# Side-chain substitutions in a minibinder against ribonuclease VapC

The target is the bacterial ribonuclease VapC.

Target sequence: MIIADTGFWLALANRRDRWHQAATAWLTQPTEGLITTWPVATETCHLLLSRVGEHAQQAFIHSLRDGAADLFAIDRSHLPRLAELMQQYSDLPMDLADASLVVLAEALGHGRILSTDERDFQTYRWKRHAPFDNQLSTSSPT

Starting binder sequence: NRDDVDALFRELFREFRRRLRRAGVDPFSDDDDDKNFYDFLFTLIEYRLLNILRNRGYSDEEIREILAEFEEYVAEEFARRRRQ

Computed backbone of the complex, before any changes:
């Protein structure tokens, strides 16, 4: 399963997003399944409601109900690691949604991600030193 | 099984149309916000179809063909209903 960030979901919902075509193309190909975190889903719902509208938020939550992505639960046992990450990256700053994706990568044992935030995910590390592998791109592959 | 695919098409189109209607979005609208929501919702419905077909063991090539057929099916269903 490949990780999807908030920006990936928002790009699907906005035809004018520079990532819209890449995100849509990724979903229309029979590739691996998606996984995200509940903090990312919450942030996505909030931004869809405020930027696009109520019906977009409903469409997103219904798609999750229908299995569009697996959802990784964050609980109290994750809080020490989340706090550590947010302190380590405090000058960006790292928000909870991004911290939850690092925790997810550590739980999965890989950092393959669909993210519109190239800069931040080039900076973040999981398991101290492991880089993320962002497979979402607006440029042609070689 | 072609009968199973036809049943999926009918079910998913009915849901797609219902959600467009609840949102007040005309499938033939020239409004940018309406086109935006149409594309977003269609992508999610199409991805649901993809996941169902993958879980039923269809090959990647079969899935691509069926997804293209679904797009055509949706366009024709709206055109037919517009003519009434």
């Amino acid at each position: 399963m490949i990780i999807a960030d908030t920006g990936f979901w928002l790009a699907l919902a906005n035809r004018r997003d520079r990532w819209h075509q890449a995100a849509t193309a990724w979903l229309t190909q029979p590739t691996e399944g998606l996984i995200t975190t509940w903090p990312v889903a919450t942030e996505t719902c909030h931004l869809l409601l405020s930027r696009v509208g109520e019906h977009a938020q409903q469409a997103f939550i219904h798609s999750l109900r229908d299995g569009a992505a697996d959802l990784f639960a964050i609980d109290r046992s994750h809080l020490p690691r989340l706090a550590e990450l947010m302190q380590q990256y405090s000058d960006l700053p790292m928000d909870l949604a991004d911290a939850s994706l690092v925790v997810l990568a550590e739980a999965l044992g890989h950092g393959r991600i669909l993210s519109t935030d190239e800069r931040d995910f080039q900076t973040y590390r999981w398991k101290r030193h492991a880089p993320f592998d962002n497979q979402l791109s607006t440029s042609s592959p070689t | 099984n072609r009968d199973d695919v036809d049943a999926l098409f009918r079910e998913l189109f009915r849901e797609f149309r219902r959600r467009l209607r609840r949102a007040g979005v005309d499938p033939f609208s020239d409004d940018d916000d309406d086109k935006n929501f149409y594309d977003f919702l269609f992508t999610l419905i199409e991805y649901r179809l993809l996941n169902i077909l993958r879980n039923r063991g269809y090959s990647d090539e079969e899935i691509r063909e069926i997804l293209a057929e679904f797009e055509e099916y949706v366009a024709e269903e709206f055109a037919r209903r517009r003519r009434q």

All structures and binding effects here are computed, not measured, and may be mistaken.

## Arg48 to Glu, Leu67 to Phe

The first mutant has glutamate in place of the binder's Arg48, which forms a salt bridge with target Asp66, and phenylalanine in place of Leu67, which grazes target Thr28. Against the starting sequence, the initial working design, the pair greatly lowers predicted affinity. No reliable pose emerges. Repulsion between Glu48 and target Asp66 is a plausible cause, although the phenylalanine may contribute.

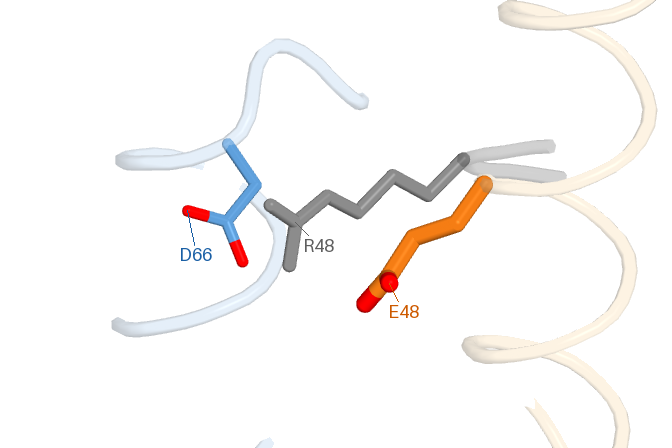
Glutamate in place of Arg48 beside target Asp66, with the old side chain gray, the new one orange and the target blue. Throughout, dashed lines are the polar contacts of just the one model drawn; a bond that most other predictions lack is treated as absent in the text.

## Asn36 to Lys, Tyr47 to Phe

Lysine stands in place of Asn36, which hydrogen-bonds to the target backbone at Ala13 and Arg15, and phenylalanine in place of Tyr47, which rests on target Leu27, Leu34 and Ala68. Predicted affinity falls far below that of the working design. The binder cannot be placed with confidence. A long cation may fit poorly beside target Arg15, but the effect of losing the tyrosine hydroxyl cannot be separated out.

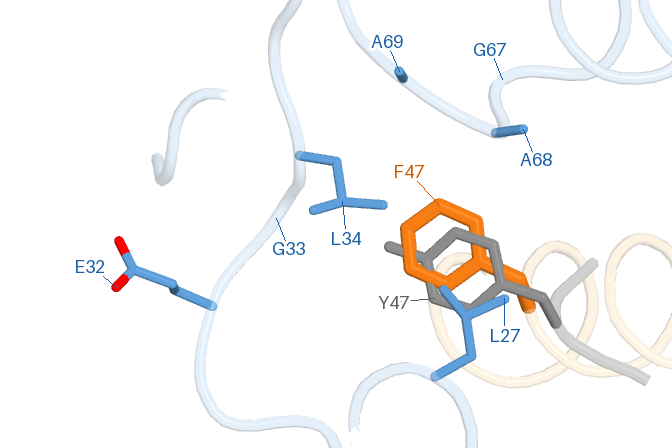
Phenylalanine in place of Tyr47, near target Leu27, Leu34 and Ala68.

## Arg19 to Ile, Ile63 to Met

This mutant carries isoleucine in place of Arg19, a hydrogen-bond partner of target His62, and methionine in place of Ile63, which lies against target Pro30. The predicted effect on binding is neutral, and neither substitution is kept. Ile19 makes no lasting contact, while Met63 still meets the proline. New contacts with target Thr24 and Thr28 may offset the losses.

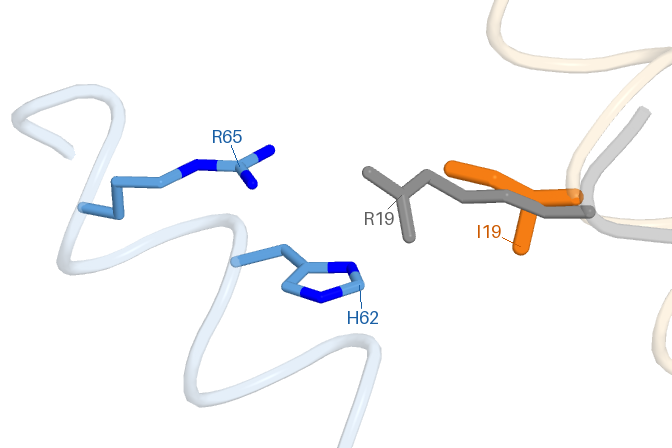
Isoleucine in place of Arg19, with target His62 and Arg65.

## Arg19 to Gln, Asp32 to His

Glutamine in place of Arg19, the partner of target His62, accompanies histidine in place of Asp32, which pairs with target Arg16. Modelled affinity stays near baseline, and the working design is unchanged. Gln19 only brushes the target, whereas His32 lies against target Arg16 and hydrogen-bonds to it. Neither original charge appears indispensable.

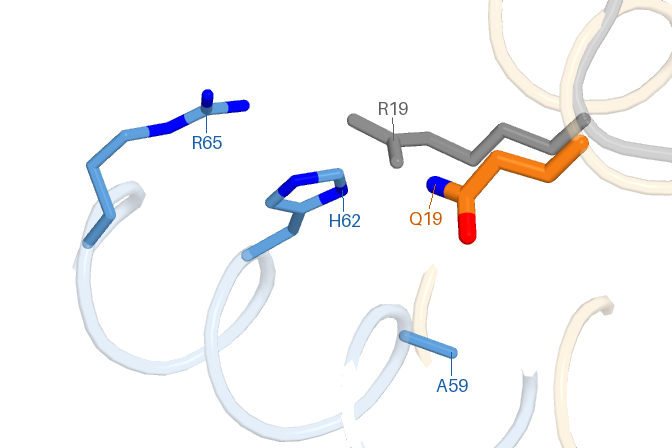
Glutamine in place of Arg19, with target Ala59, His62 and Arg65.

## Leu41 to Gln, Arg64 to Lys

Here glutamine is in place of Leu41, which scarcely reaches target Ala59, and lysine in place of Arg64, which leans on target Pro30. Predicted affinity decreases sharply. Both new side chains keep similar contacts, but binder Arg19 loses target His62 and binder Phe37 loses target Ala56. The local contacts explain little; a polar residue at 41 might unsettle the packing of the binder's helices.

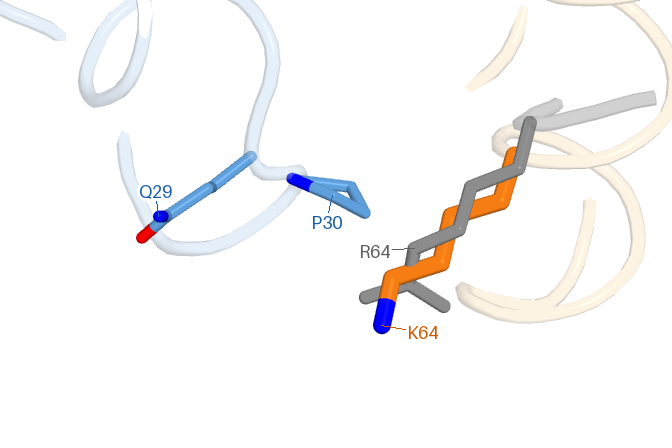
Lysine in place of Arg64, with target Gln29 and Pro30.

## Phe40 to Glu, Thr43 to Glu

Glutamate appears in place of both Phe40, which covers target Leu12, Ala13, Ala56 and Ala59, and Thr43, which touches target Leu27. The computed effect on binding is strongly unfavorable, with no dependable pose. These target residues are all nonpolar, so the likely cost is stripping water from two carboxylates with little in return.

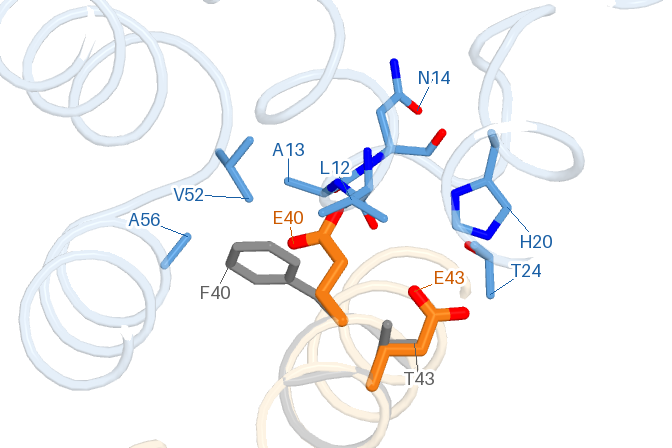
Glutamates in place of Phe40 and Thr43, laid onto the earlier design's pose near target Leu12, Ala13, Thr24 and Ala56.

## Arg48 to Asp, Arg64 to Ile

The substitutions are aspartate in place of Arg48, the salt-bridge partner of target Asp66, and isoleucine in place of Arg64, which contacts target Pro30. Together they lower predicted affinity severely and leave the binding geometry uncertain. Once more an acid would face an acid, though the branched residue at 64 may also cost something.

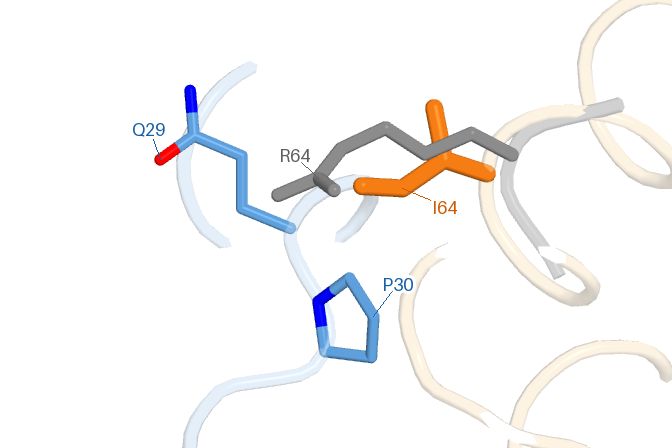
Isoleucine in place of Arg64, with target Gln29 and Pro30.

## Glu15 to Arg, Ser59 to Asp

The binder receives arginine in place of Glu15, which sits near the like charge of target Asp66, and aspartate in place of Ser59, a loop residue without lasting target contact. Expected affinity decreases relative to the working design. The new arginine bridges to target Asp66 but also approaches target Arg65, perhaps trading one repulsion for another. Binder Asp59 stays off the interface, so any effect it has is probably indirect.

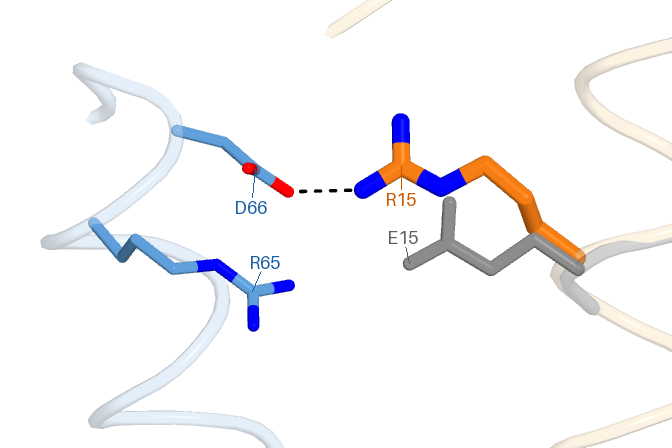
Arginine in place of Glu15, with target Arg65 and Asp66.

## Asp39 to Ser, Arg48 to Thr

Serine in place of Asp39 and threonine in place of Arg48 alter the salt-bridge partners of target Arg15 and Asp66, respectively. The predicted effect on binding is about nil, and the pair is not adopted. Ser39 remains against the arginine, and Thr48 just reaches the aspartate. Both bridges seem dispensable, although a gain at one site could hide a loss at the other.

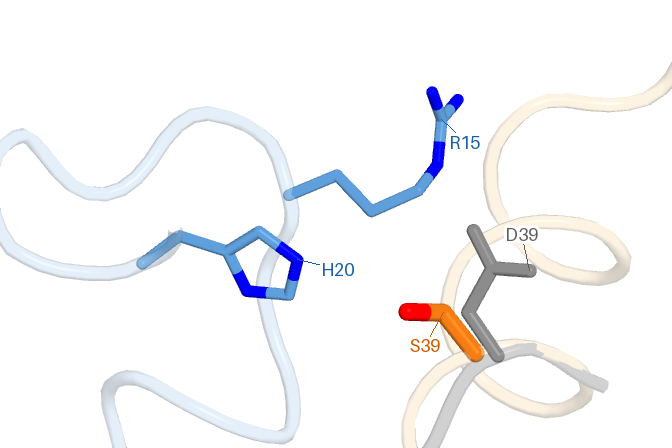
Serine in place of Asp39, with target Arg15 and His20.

## Ala23 to Leu, Leu44 to Ile

This mutant has leucine in place of Ala23, which abuts target His55, and isoleucine in place of Leu44, which sits on target Ala59 and Ser63. The pair takes computed affinity far below baseline, and no trustworthy pose is found. Extra bulk at 23 or branching near the backbone at 44 could spoil a close fit against this target helix.

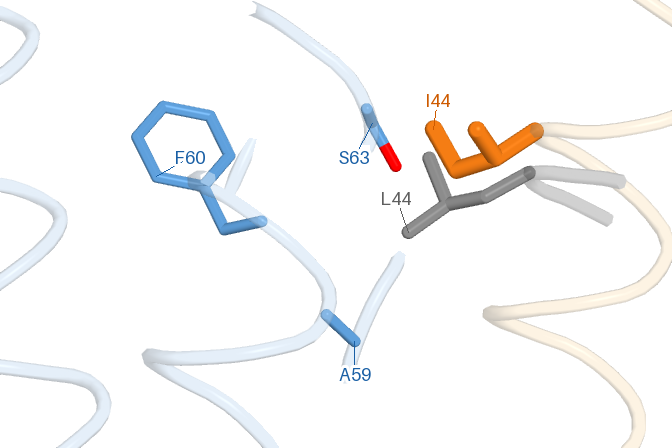
Isoleucine in place of Leu44, with target Ala59, Phe60 and Ser63.

## Asp39 to Ser, Asp60 to Asn

Serine returns in place of Asp39, the partner of target Arg15, now with asparagine in place of Asp60, which touches target Pro30. Predicted affinity increases, and this mutant becomes the working design.

Ser39 stays against target Arg15 and hydrogen-bonds to target His20, while binder Asp32 takes over the bridge to that arginine. Asn60 keeps the proline contact. The reorganized polar network may help, but serine also appears in a neutral pair, so neither substitution earns sole credit.

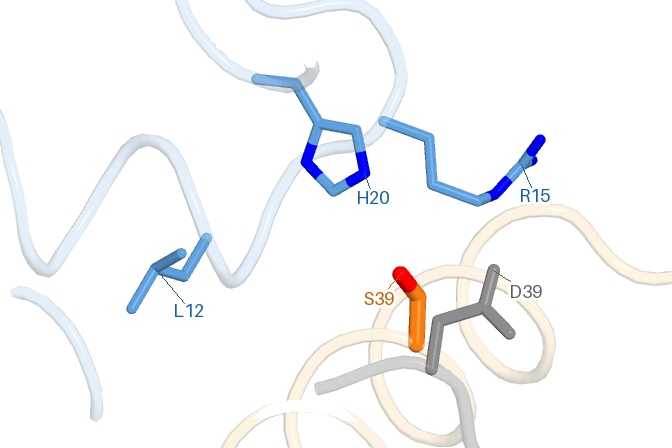
Serine in place of Asp39, with target Leu12, Arg15 and His20.

## Tyr47 to Lys, Arg48 to Ile

Lysine stands in place of Tyr47, which lies on target Leu27, Leu34 and Ala68, and isoleucine in place of Arg48, which pairs with target Asp66. The modelled effect on binding is favorable, and both are carried forward.

Lys47 retains contact with target Leu27 and Ala68 and hydrogen-bonds to the backbone of that leucine. Ile48 rests against target Asp66, and binder Thr43, Glu46 and Asn51 gain contacts. Lysine may suit the site because it offers both a nonpolar stem and a hydrogen-bonding tip, and the two slimmer or shorter side chains may let the helix settle better.

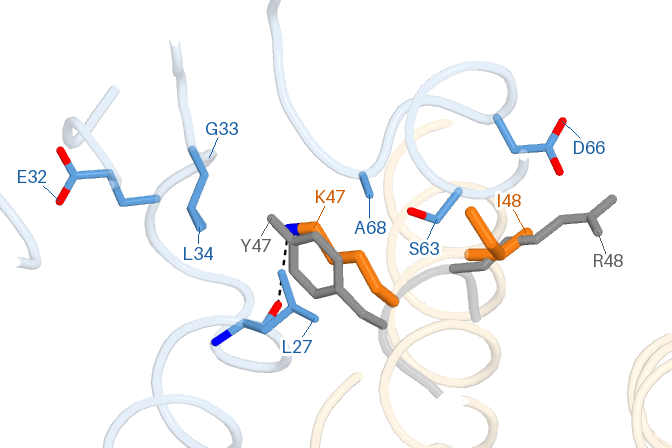
Lysine in place of Tyr47 and isoleucine in place of Arg48, near target Leu27, Asp66 and Ala68.

## Leu44 to Ile, Ile48 to Val

Isoleucine in place of Leu44, which contacts target Ala59 and Ser63, is joined by valine in place of Ile48, which contacts target Asp66. They greatly lower predicted affinity. Ile44 loses the alanine and Val48 hardly reaches the aspartate, though binder Arg19 gains a bridge to it. Thinner packing is the likely cause. Two poor mutants now share Ile44, which suggests that leucine's shape matters.

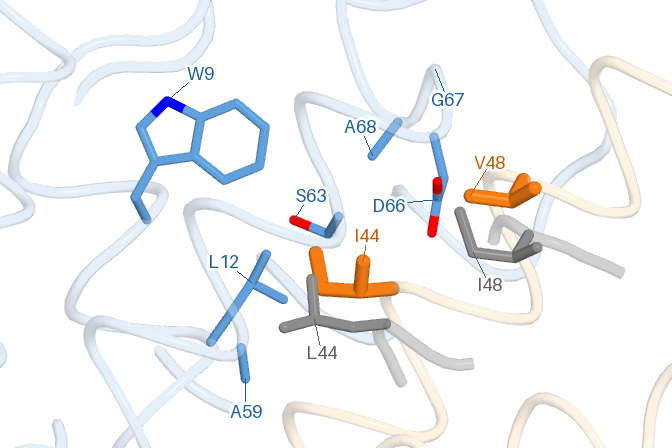
Isoleucine in place of Leu44 and valine in place of Ile48, near target Ala59, Ser63 and Asp66.

## Asp32 to Tyr, Asn60 to Gln

The binder takes tyrosine in place of Asp32, which now bridges target Arg15 and Arg16, and glutamine in place of Asn60, which meets target Pro30 and Thr31. Computed affinity drops steeply, and no pose is well defined. Tyrosine cannot replace the ion pairs, which may matter more now that binder position 39 is uncharged. The longer amide at 60 could also interfere.

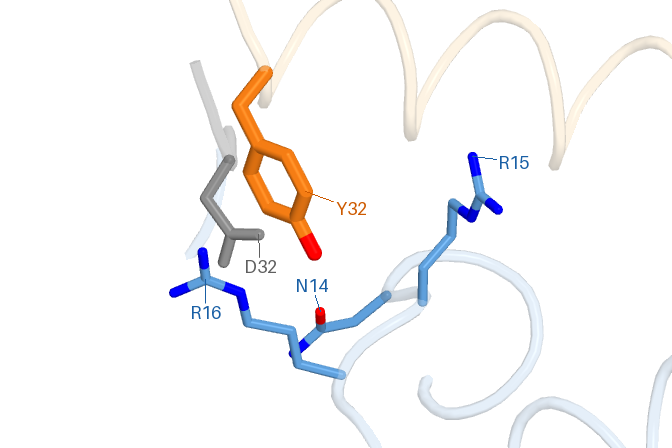
Tyrosine in place of Asp32, with target Asn14, Arg15 and Arg16.

## Phe40 to Leu, Arg64 to Glu

Leucine is in place of Phe40, which in the working design spans target Leu12, Ala13, Leu48, Ala56 and Phe60, and glutamate in place of Arg64, beside target Pro30. The predicted effect on binding is highly unfavorable. Leu40 falls short of target Leu48 and Phe60, while Glu64 keeps the proline contact. An underfilled hydrophobic patch is a reasonable explanation, but the charge reversal may share the blame.

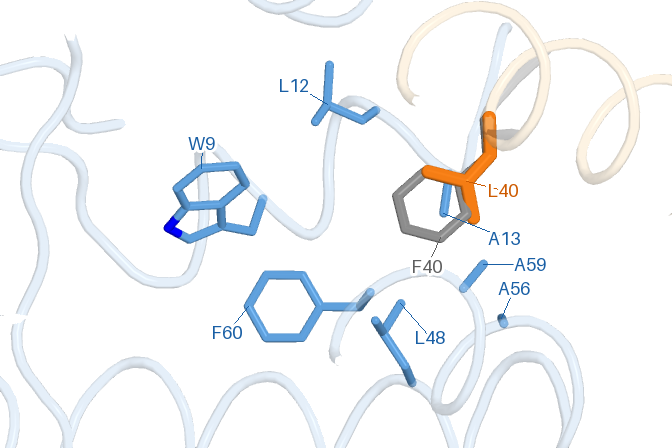
Leucine in place of Phe40, near target Leu12, Ala13, Leu48, Ala56 and Phe60.

## Asp32 to Glu, Asn51 to Val

This mutant carries glutamate in place of Asp32, the partner of target Arg15 and Arg16, and valine in place of Asn51, which hydrogen-bonds to the target backbone at Gly67. The pair raises predicted affinity and enters the working design.

Binder Glu32 preserves both salt bridges, while Val51 only skims target Asp66 and Gly67. Binder Ile48 adds a contact with target Ser63, and binder Arg64 a hydrogen bond to the backbone of target Thr142, though two other contacts are lost. The longer acid may reach the arginines more comfortably, but its share of the gain is unknown.

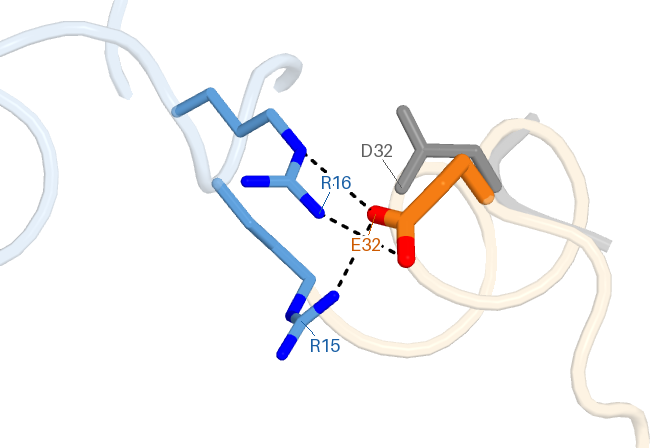
Glutamate in place of Asp32, with target Arg15 and Arg16.

## Asp6 to Asn, Glu76 to Arg

Asparagine in place of Asp6 and arginine in place of Glu76 change two binder residues that lack persistent target contacts. Expected affinity roughly matches that of the working design, which is retained. The new residues also stay clear of the target, which probably explains the tolerance.

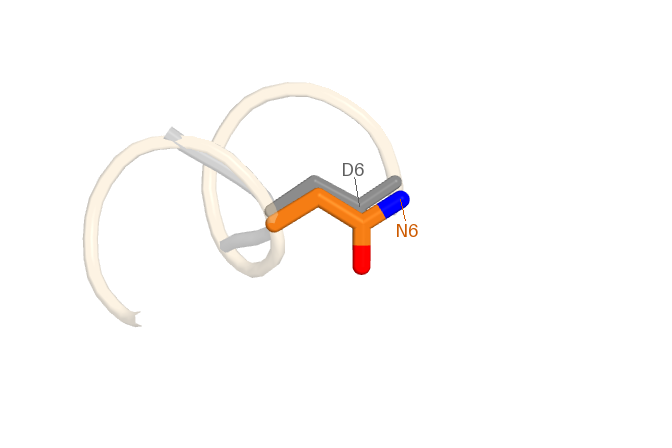
Asparagine in place of Asp6, with no target residue near enough to draw.

## Asn36 to Asp, Val74 to Thr

Aspartate stands in place of Asn36, which touches target Ala13 and Asn14 and hydrogen-bonds to the backbone of target Arg15, and threonine in place of Val74, away from the interface. The modelled effect on binding is very unfavorable, and the pose is unresolved. Aspartate lacks the amide donor that a backbone carbonyl would need, which may explain the loss. Threonine could separately disturb the binder's fold.

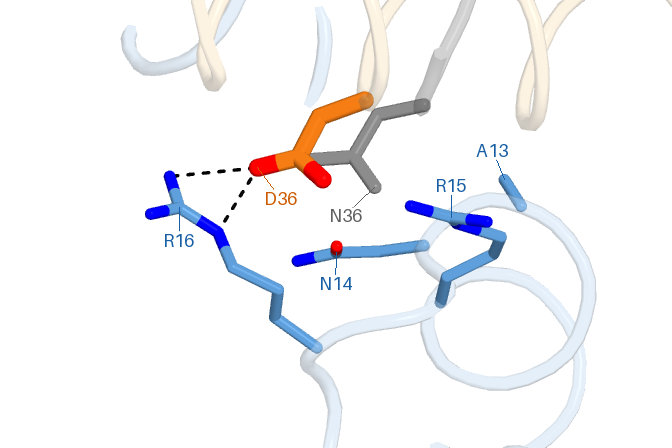
Aspartate in place of Asn36, with target Ala13, Asn14, Arg15 and Arg16.

## Lys47 to Trp, Val51 to Tyr

Tryptophan in place of Lys47, which contacts target Ala68 and hydrogen-bonds to the backbone of target Leu27, accompanies tyrosine in place of Val51, in light contact with target Asp66 and Gly67. They lower predicted affinity by a wide margin. Trp47 spreads over target Phe8, Trp26, Leu27, Leu34 and Ala68, and Tyr51 lies on the glycine. However, the backbone hydrogen bond disappears, as does the bond from binder Arg19 to target His62. The rings may gain local contact at the expense of the overall fit.

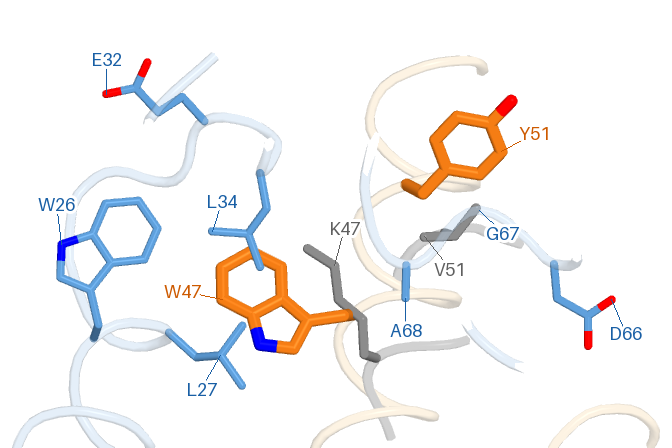
Tryptophan in place of Lys47 and tyrosine in place of Val51, near target Trp26, Leu27, Leu34 and Gly67.

## The final design

The best design combines Glu32, Ser39, Lys47, Ile48, Val51 and Asn60. It is predicted to bind far better than the starting sequence, and its interface is modelled with confidence.

Final binder sequence: NRDDVDALFRELFREFRRRLRRAGVDPFSDDEDDKNFYSFLFTLIEKILLVILRNRGYSNEEIREILAEFEEYVAEEFARRRRQ

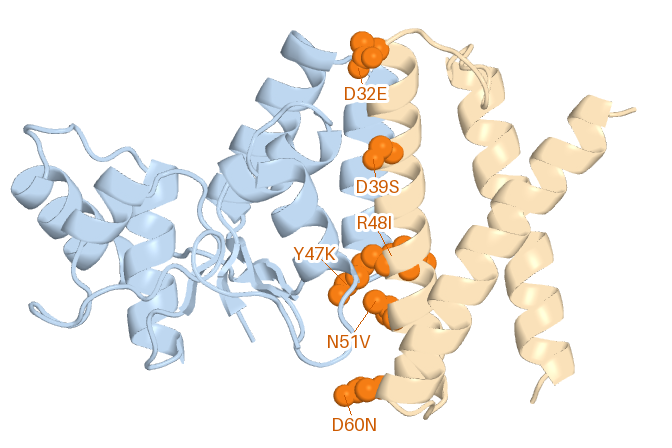
The final complex, with the target pale blue, the binder pale orange and the substituted side chains as orange spheres.

## What VapC asks of a binder

The predictions favor an interface carried by the binder's second helix. Its nonpolar center has an aromatic ring at 40 over target Leu12, Ala13, Leu48 and Ala56, leucine at 44 against target Ala59 and Ser63, and isoleucine at 48 beside target Asp66. Polar residues flank this center: an acid at 32 for target Arg15 and Arg16, a neutral amide at 36 for the target backbone, serine at 39 for target His20, and lysine at 47 for the backbone of target Leu27. On the third helix, Asn60, Ile63 and Arg64 gather around target Pro30.

The predictions disfavor acids at binder positions 40, 43 and 48, either charge at 36, a smaller side chain at 40, isoleucine at 44, and large rings at 47 and 51 together. Every mutant that replaces Arg64 also fares badly, whereas position 19 is tolerant. Because the substitutions come in pairs, these single-position preferences remain inferences. Overall, the models appear to reward close fit and well-placed hydrogen bonds more reliably than an added salt bridge or a larger side chain.